# Shaping a nanobody against a bacterial NTF2 family protein

Our target is a bacterial protein of the nuclear transport factor 2 family, or possibly one domain of it.

Target sequence: MIENDADEIGRFMADDWTIVGSDGSIGDKATFLGLVRSETLTHDVMESGDFNVRVYGDSAVVTSHGVSGGKYQGQPFREVERVSCVFVRQGGEWKCVLTHLSRIATSAPPNS

Starting nanobody: QVQLVESGGGLVQPGGSLRLSCAASGFTIDLAIMGWYRQAPGKQRELVARFFLNGFIKYADSVKGRFTISGDNAKNTVYLQMNSLKPEDTAVYYCNAEDLEDAYGDYLPEYWGQGTQVTVSS

Predicted complex (target, then binder):
């Protein structure tokens, strides 16, 4: 069961965090957390793995394989994505400043 | 050296509460994937609660609504608040970390604590 705790989600984000969606959209922290708090965005599946991490002093680039699914505005979704995150150390803590999503094409037929 | 030290276990009556702590040293929890697992006698170790790197949380269905995982980056500590405890929650509880800060290539260091016993008896 995936829990949408906006306070814990916000803990990892810098104040100026942005997310680039697979469709090229750009979101910000306040909008994203608002969707979570209102339950406009919910998740019932989330998986991550295949982490690659490069640390450059006070910056880190993390890429991974991600699966997410749930509902957005009442409509179900399911995505498989390559996820890139940039972290920066701020005040002694790592904070994510950017999340970039790239949809992974599947071989599954669209109707099966 | 890397250590995860669990504390807060003990004997409690059904319906009671406990708060487990996992103090980390040798790495920072804010660039790590932190979680709690448990192992009851004769059973396989199972997930209780874990963070994803993006701050979302996964709970086992059996504990949802009763247990809450949280983190305190300043104390480098992760907690498990356990409410409405049942005899079925009796187990050794382990803290787990996947340390992204010290990862390189496809190597991702993983650490386990020694565990803390939680016993829920009638």
């Amino acid at each position: 069961m995936i829990e949408n705790d906006a306070d814990e989600i916000g803990r990892f984000m810098a104040d100026d965090w942005t997310i680039v969606g697979s469709d090229g959209s750009i979101g910000d922290k306040a909008t994203f957390l608002g969707l979570v708090r209102s339950e406009t965005l919910t998740h019932d599946v989330m998986e991550s793995g295949d982490f690659n991490v490069r640390v450059y002093g006070d910056s880190a680039v993390v890429t991974s394989h991600g699966v997410s699914g749930g509902k957005y505005q009442g409509q179900p979704f399911r995505e498989v994505e390559r996820v890139s995150c940039v972290f920066v150390r701020q005040g002694g803590e790592w904070k994510c400043v950017l999340t970039h999503l790239s949809r992974i094409a599947t071989s599954a037929p669209p109707n099966s | 050296q890397v250590q995860l030290v669990e504390s807060g276990g003990g004997l409690v009556q059904p319906g009671g509460s406990l708060r487990l702590s996992c103090a980390a040293s040798g790495f920072t929890i804010d660039l790590a994937i932190m979680g709690w697992y448990r192992q009851a006698p004769g059973k396989q170790r199972e997930l209780v609660a874990r963070f994803f790197l993006n701050g979302f949380i996964k709970y086992a269905d059996s504990v949802k609504g009763r247990f809450t995982i949280s983190g305190d980056n300043a104390k480098n500590t992760v907690y498990l608040q356990m409410n409405s405890l049942k005899p079925e929650d009796t187990a050794v509880y382990y803290c787990n970390a996947e340390d992204l800060e010290d990862a390189y290539g496809d190597y991702l260091p993983e650490y386990w604590g020694q565990g803390t016993q939680v016993t829920v008896s009638s």

The site spans helices, strands and loops, mixing hydrophobic target residues such as M46, F51, V53, F87 and W94 with charged ones such as E8, E47 and R89. Numbering is sequential along each chain, without an antibody scheme.

All structures and binding outcomes here are computed predictions, not measurements. Each candidate makes replacements in the parent sequence, meaning the best nanobody so far, and is compared with it.

## 1. N54W

N54, in the binder's CDR2, only grazes target I9, F12 and M46. Is N54W favourable or unfavourable for binding?

Strongly unfavourable, the prediction says. Tryptophan lies against target F12 and F87, while binder L53 trades target F87 for F12 and binder F52 loses target I2. The large ring probably displaces its neighbours.

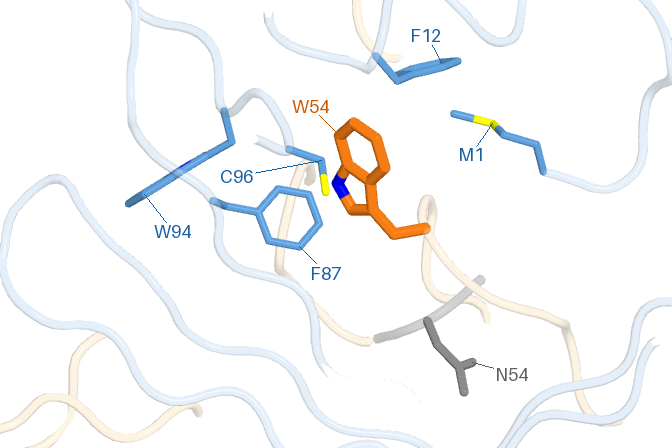
N54W beside target F12, F87 and W94, with the old side chain gray, the new one orange and target residues blue. The close-ups each come from a single predicted structure, whose polar contacts are dashed; only those that persist from model to model count as bonds in the text.

## 2. L53S

Next door, binder L53 rests against target V62 and F87. Is L53S tolerated without loss of affinity?

No, predicted affinity falls sharply, and no reliable binding arrangement emerges. Serine is probably too small and polar for this hydrophobic patch.

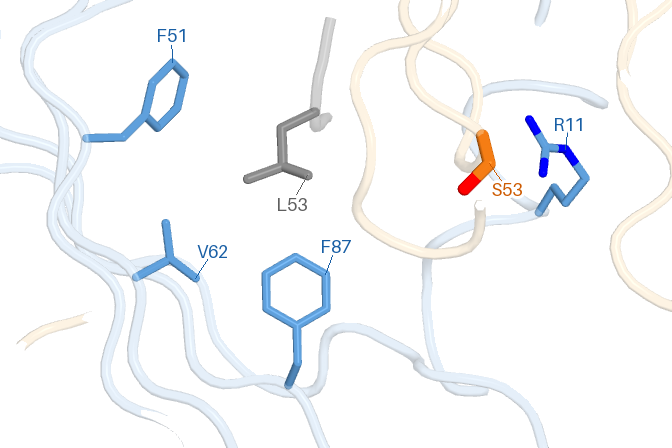
L53S overlaid near target F51, V62 and F87.

## 3. N54A/A103M

Binder N54 skims target I9, F12 and M46, while A103 in CDR3 meets target V53. Does N54A/A103M make a better or a worse binder?

A far worse one, as modelled. The nanobody cannot be placed with confidence, and we cannot divide the blame between the replacements.

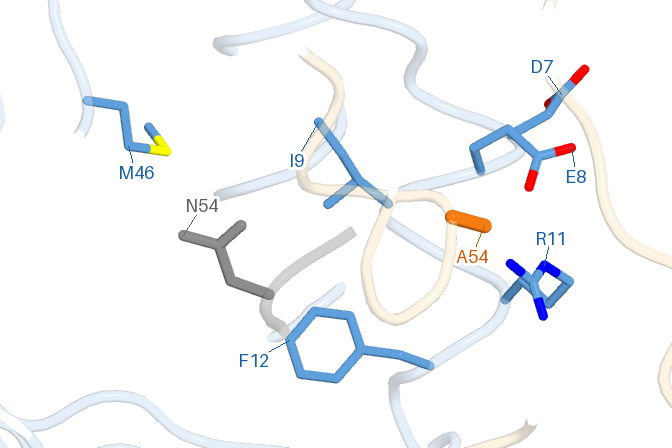
N54A overlaid near target I9, F12 and M46.

## 4. E101F

E101 in CDR3 forms a salt bridge with target R89 and a hydrogen bond to target W94. Does E101F compromise binding relative to the parent sequence?

Yes, predicted binding suffers severely, and the pose is uncertain. Phenylalanine can supply neither polar interaction, which may explain the loss.

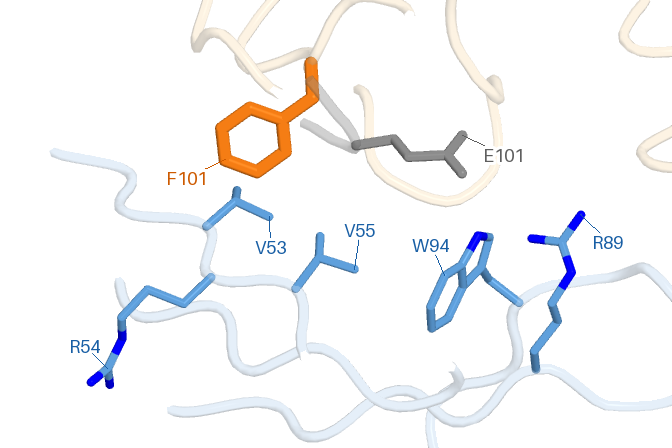
E101F with target V55, R89 and W94.

## 5. I57V/Y59E

In CDR2, I57 and Y59 make backbone hydrogen bonds with target E3 and M1, and lean on target E8 and E3, respectively. What would you expect I57V/Y59E to do to binding strength?

It is predicted to weaken it greatly, leaving no dependable pose. Trimming the side chains and adding negative charge near target glutamates may unsettle the backbone pairing.

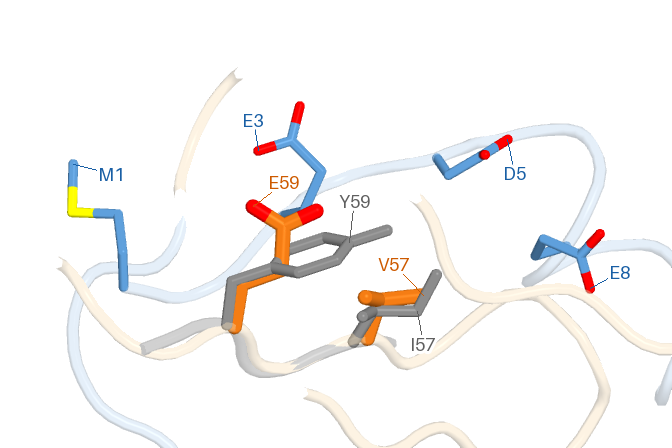
I57V/Y59E overlaid near target M1, E3 and E8.

## 6. L53V

Return to binder L53, against target V62 and F87. Is L53V favourable or unfavourable?

Unfavourable for predicted binding. Valine contacts target F51 instead, and binder L108 loses that same partner. Hydrophobicity alone seems insufficient here; leucine's reach and shape probably matter too.

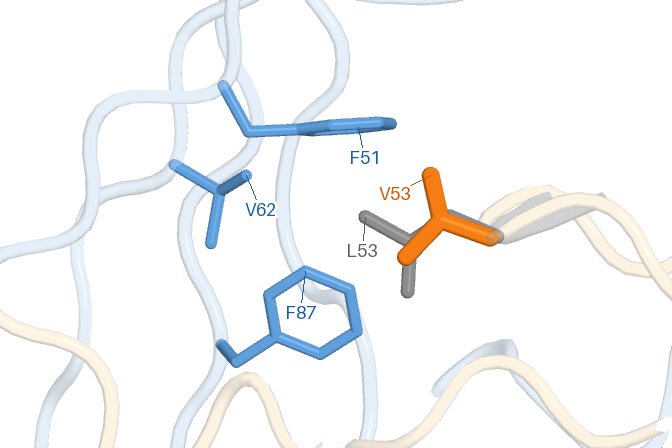
L53V with target F51, V62 and F87.

## 7. L53M/G55M

Binder L53 contacts target V62 and F87, while binder G55 brushes target E8, I9 and F12. Is L53M/G55M tolerated without loss of affinity?

Yes, predicted affinity is about unchanged, so the parent sequence stays. In a different pose, binder M53 meets target F87 and W94, and binder M55 meets target F12 and F87. The flexible methionines may offer alternative packing of similar worth.

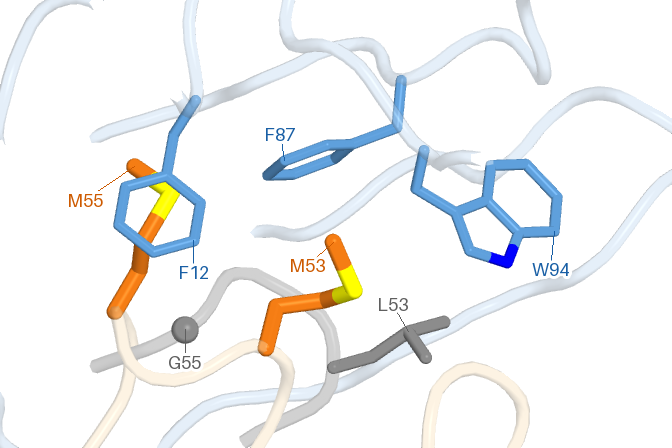
L53M/G55M with target F12, F87 and W94.

## 8. L53M/N54F

Now pair binder L53, on target V62 and F87, with its lightly engaged neighbour N54. Does L53M/N54F give a better or a worse binder?

A much worse one by prediction, with no trustworthy placement. The result with N54W makes the aromatic ring a suspect, although this pair does not isolate it.

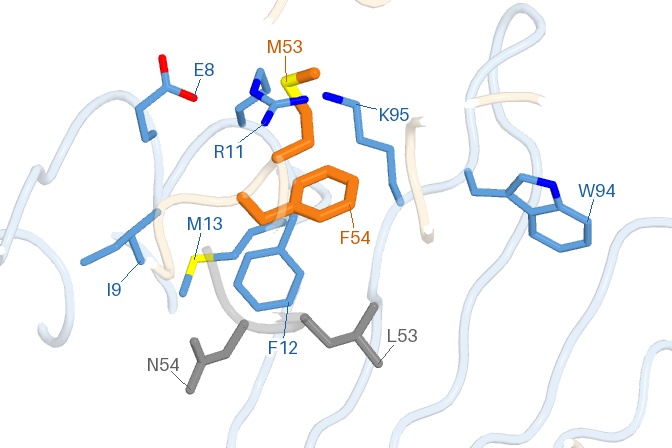
L53M/N54F overlaid near target I9, F12 and W94.

## 9. A103G/Y104G

In CDR3, A103 sits against target V53, which binder Y104 scarcely reaches. Does A103G/Y104G compromise binding?

No, predicted binding improves, and this candidate becomes the parent sequence. Binder G103 has no steady contact, and G104 only grazes target V53. Elsewhere, the backbone of binder G71 gains a hydrogen bond to target E8, binder N73 packs against target R11, and binder L108 reaches target V53. Together, the glycines may free the loop and let the nanobody settle.

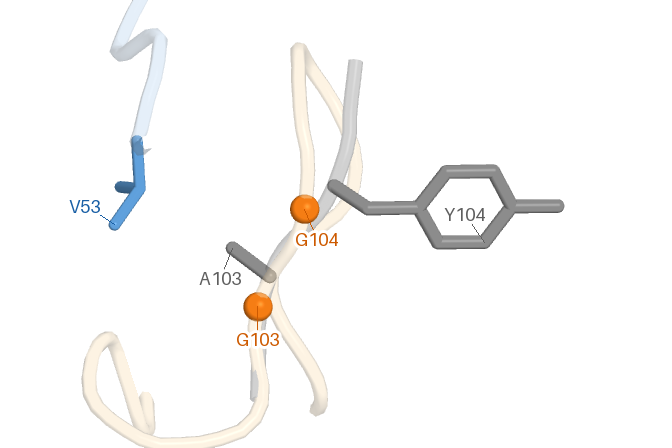
A103G/Y104G with target V53.

## 10. I33L/I57H

I33 in CDR1 touches target F51, while binder I57 pairs with the backbone of target E3 and contacts E8. What should I33L/I57H do to binding strength?

The expected effect is a large weakening, with the pose left uncertain. Both positions lose a beta-branched side chain, which may disturb strand shape or packing, but either could be responsible.

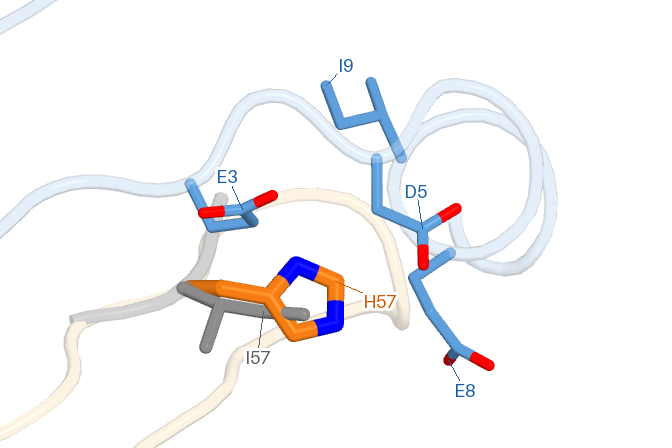
I57H overlaid near target E3, E8 and I9.

## 11. D106E

In the current parent sequence, D106 of CDR3 hydrogen bonds to target N52. Is D106E favourable or unfavourable for binding?

Unfavourable, as computed. Glutamate loses the bond and merely skims target F51 and N52. The charge is unchanged, so the extra methylene probably misplaces the carboxylate.

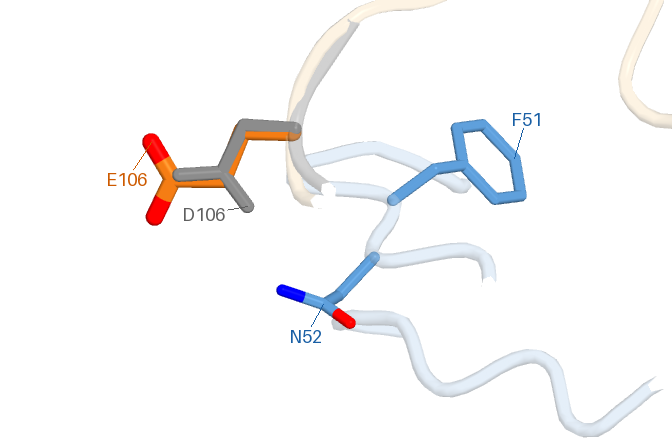
D106E with target F51 and N52.

## 12. L53I/N54P

Binder L53 has been resting on target V62 and F87, with binder N54 close to target I9, F12 and M46. Is L53I/N54P tolerated without loss of affinity?

No, modelled affinity drops. The pose differs, with both new residues on target F12 and the isoleucine also on target F87. Branching beside a rigid proline may reshape the CDR2 turn.

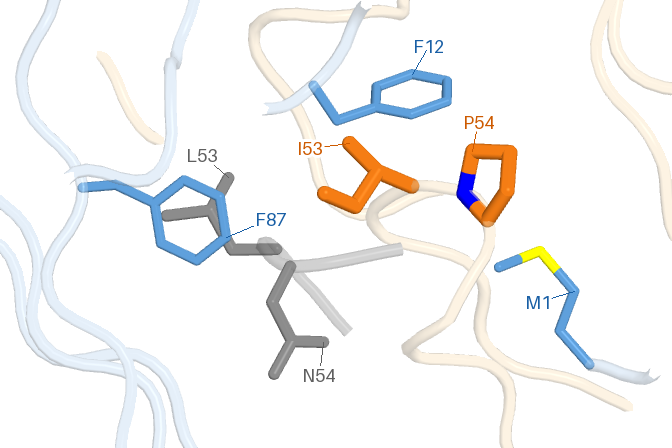
L53I/N54P with target M1, F12 and F87.

## 13. N54T

Consider binder N54 alone, just within reach of target I9, F12 and M46. Does N54T make a better or a worse binder?

A worse one, by prediction. Threonine keeps the same faint contacts, and binder F51 even gains target F12, so contacts do not explain the loss. Asparagine may suit the turn's backbone geometry, which would fit every replacement tried here.

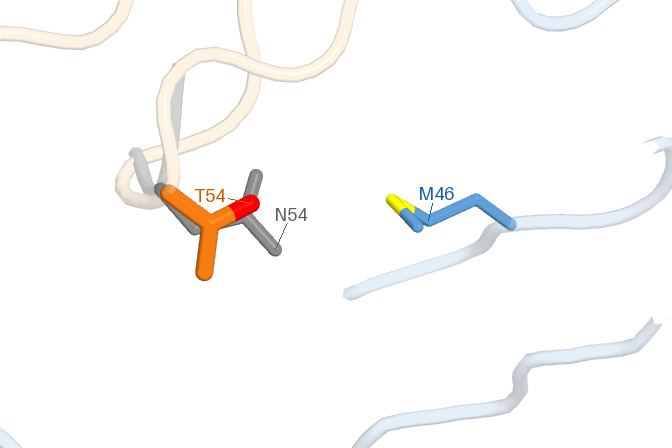
N54T with target M46.

## 14. L53S/G104D

Binder L53 faces target V62 and F87, and binder G104 brushes target V53. Does L53S/G104D compromise binding?

Yes, the predicted loss is large. Serine only grazes target F12, and aspartate target V55. As the pose shifts, binder D30, F51 and F52 lose their packing against target E93, E8 and I2, respectively. L53S was damaging alone, so it may well suffice here.

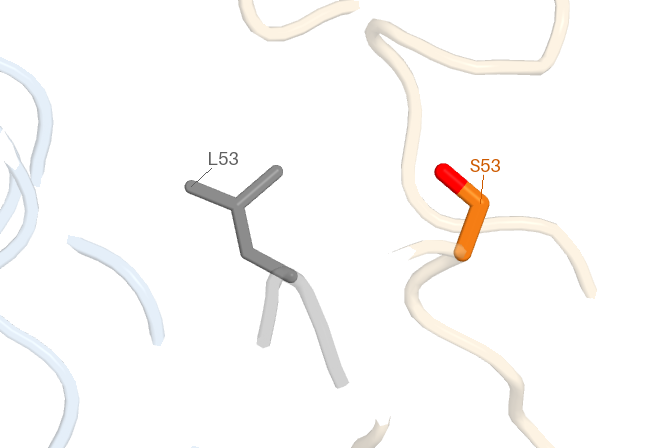
L53S, with no target residue close enough to be drawn.

## 15. D30S/E101L

D30 in CDR1 lies against target E93 and W94, hydrogen bonding to the latter's backbone. Binder E101 engages target R89 and W94. What do you expect D30S/E101L to do to binding strength?

It is predicted to weaken it. Serine preserves the aspartate's contacts, whereas leucine meets target V55 and W94 without the polar bonds. Binder K58 also loses its salt bridge to target E47, and binder L108 leaves target V53. Given E101F, losing the glutamate is the likelier cause, though unproven.

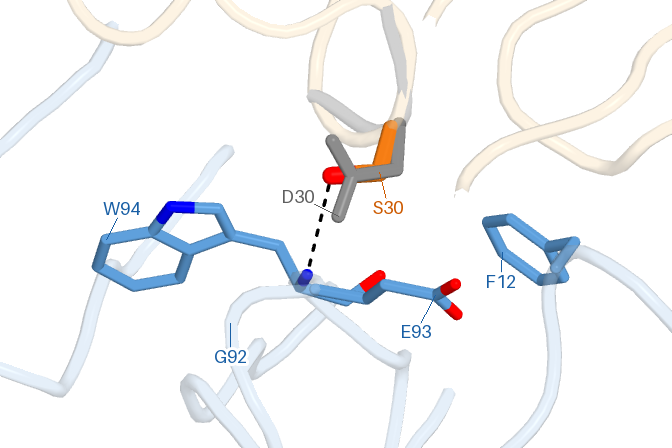
D30S with target G92, E93 and W94.

## 16. F52I/G105R

F52 in CDR2 covers target I2, M46 and E47, while G105 in CDR3 shares a backbone hydrogen bond with target V53. Is F52I/G105R favourable or unfavourable?

Very unfavourable for modelled binding. Isoleucine retains only target M46, and arginine skims target F51 and N52 without the backbone bond. Some new packing appears elsewhere, but other contacts vanish, including binder D106's bond to target N52. Both loops probably fit less well.

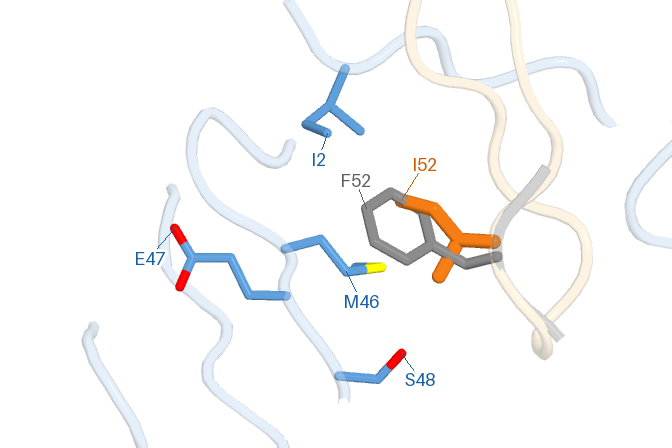
F52I with target I2, M46 and E47.

## 17. F51Y/L53M

The binder's own F51, in CDR2, leans on target E8, and its L53 on target V62 and F87. Is F51Y/L53M tolerated without loss of affinity?

No, computed affinity declines. Yet tyrosine hydrogen bonds to target E8 and R11 and contacts both, along with F12, while methionine meets target F51 and F87. These richer contacts do not explain the decline.

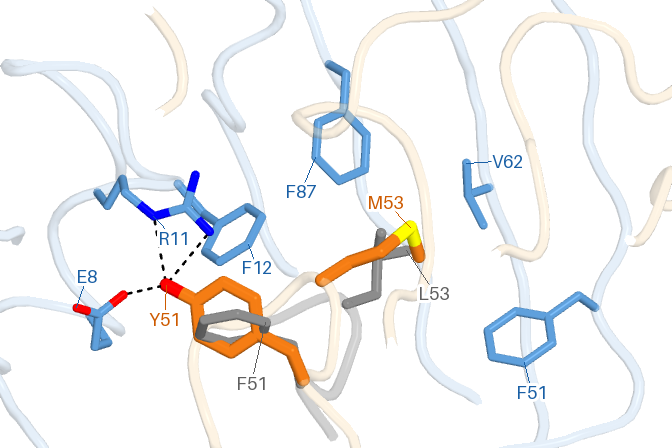
F51Y/L53M with target E8, R11, F12, F51 and F87.

## 18. G55F

G55 in CDR2 makes only glancing contact with target E8, I9 and F12. Does G55F make a better or a worse binder?

A far worse one, as predicted. The ring reaches target F87 and C96, but the pose shifts. Despite new CDR2 packing, binder D30 loses target E93 and its bond to W94, and binder L31 loses target F87. Bulk here seems to force a rearrangement, which the paired methionines perhaps accommodate better than a rigid ring.

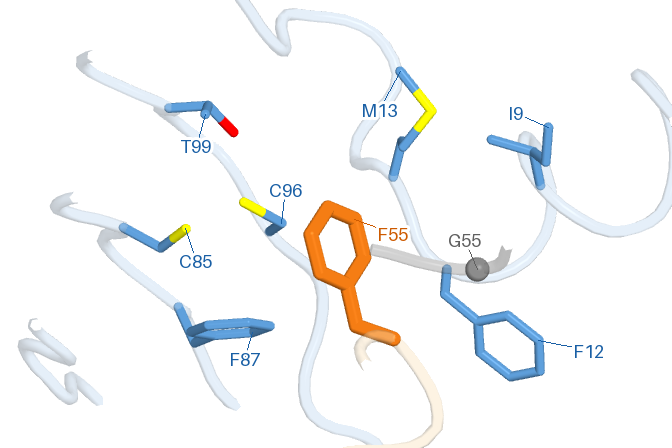
G55F with target F12, F87 and C96.

## 19. T28L

T28 in CDR1 hardly reaches target W94. Does T28L compromise binding relative to the parent sequence?

No, it improves predicted binding and is carried forward. Leucine now rests against target W94, probably because its longer, nonpolar side chain covers the indole ring better.

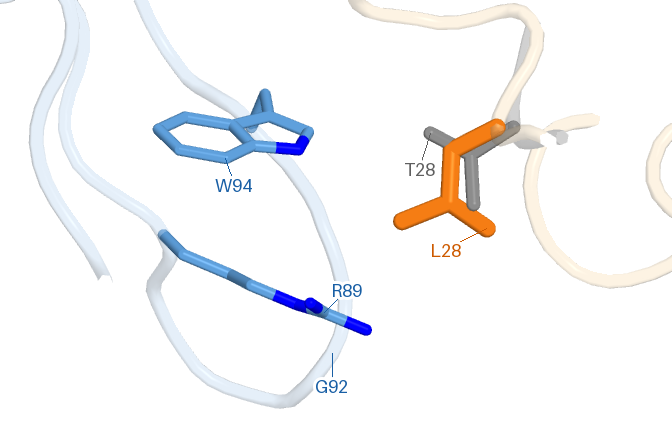
T28L with target R89, G92 and W94.

## What does this target want?

The best design overall is T28L/A103G/Y104G, predicted to bind far better than the start, with a confidently modelled interface.

Final sequence: QVQLVESGGGLVQPGGSLRLSCAASGFLIDLAIMGWYRQAPGKQRELVARFFLNGFIKYADSVKGRFTISGDNAKNTVYLQMNSLKPEDTAVYYCNAEDLEDGGGDYLPEYWGQGTQVTVSS

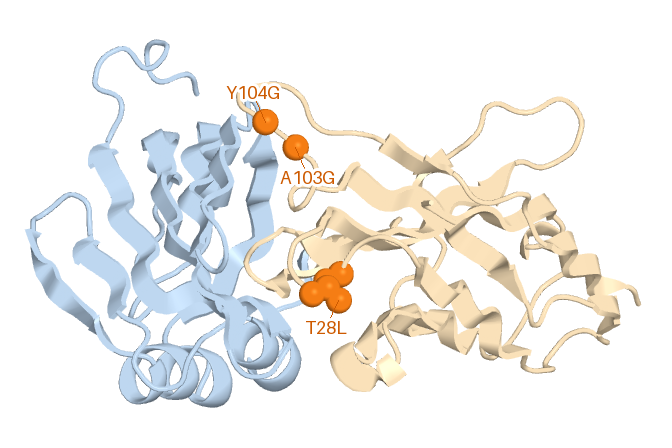
The final complex, with the target pale blue, the binder pale orange and the side chains changed by T28L/A103G/Y104G as orange spheres.

The predictions favour hydrophobic coverage from all three binder loops: L28, L31 and L53 around target W94 and F87, I33 and L108 on target F51, and L100 on target V53 and V62. The binder's aromatic F52 and F56 cover target M46 and its surroundings.

They also favour precisely placed polar groups. Binder E101 and K58 form salt bridges with target R89 and E47, and binder D30 and D106 hydrogen bond to target W94 and N52. Binder I57, Y59 and G105 pair with the target's backbone. Where contact is light, the binder does best in these predictions with asparagine at 54 and glycines at 103 and 104 together.

The replacements to avoid are those that shorten binder L53, put aromatic rings at 54 or 55, make 101 hydrophobic or lengthen D106. Extra packing looks most promising where, as at binder position 28, it extends an existing patch without displacing its neighbours.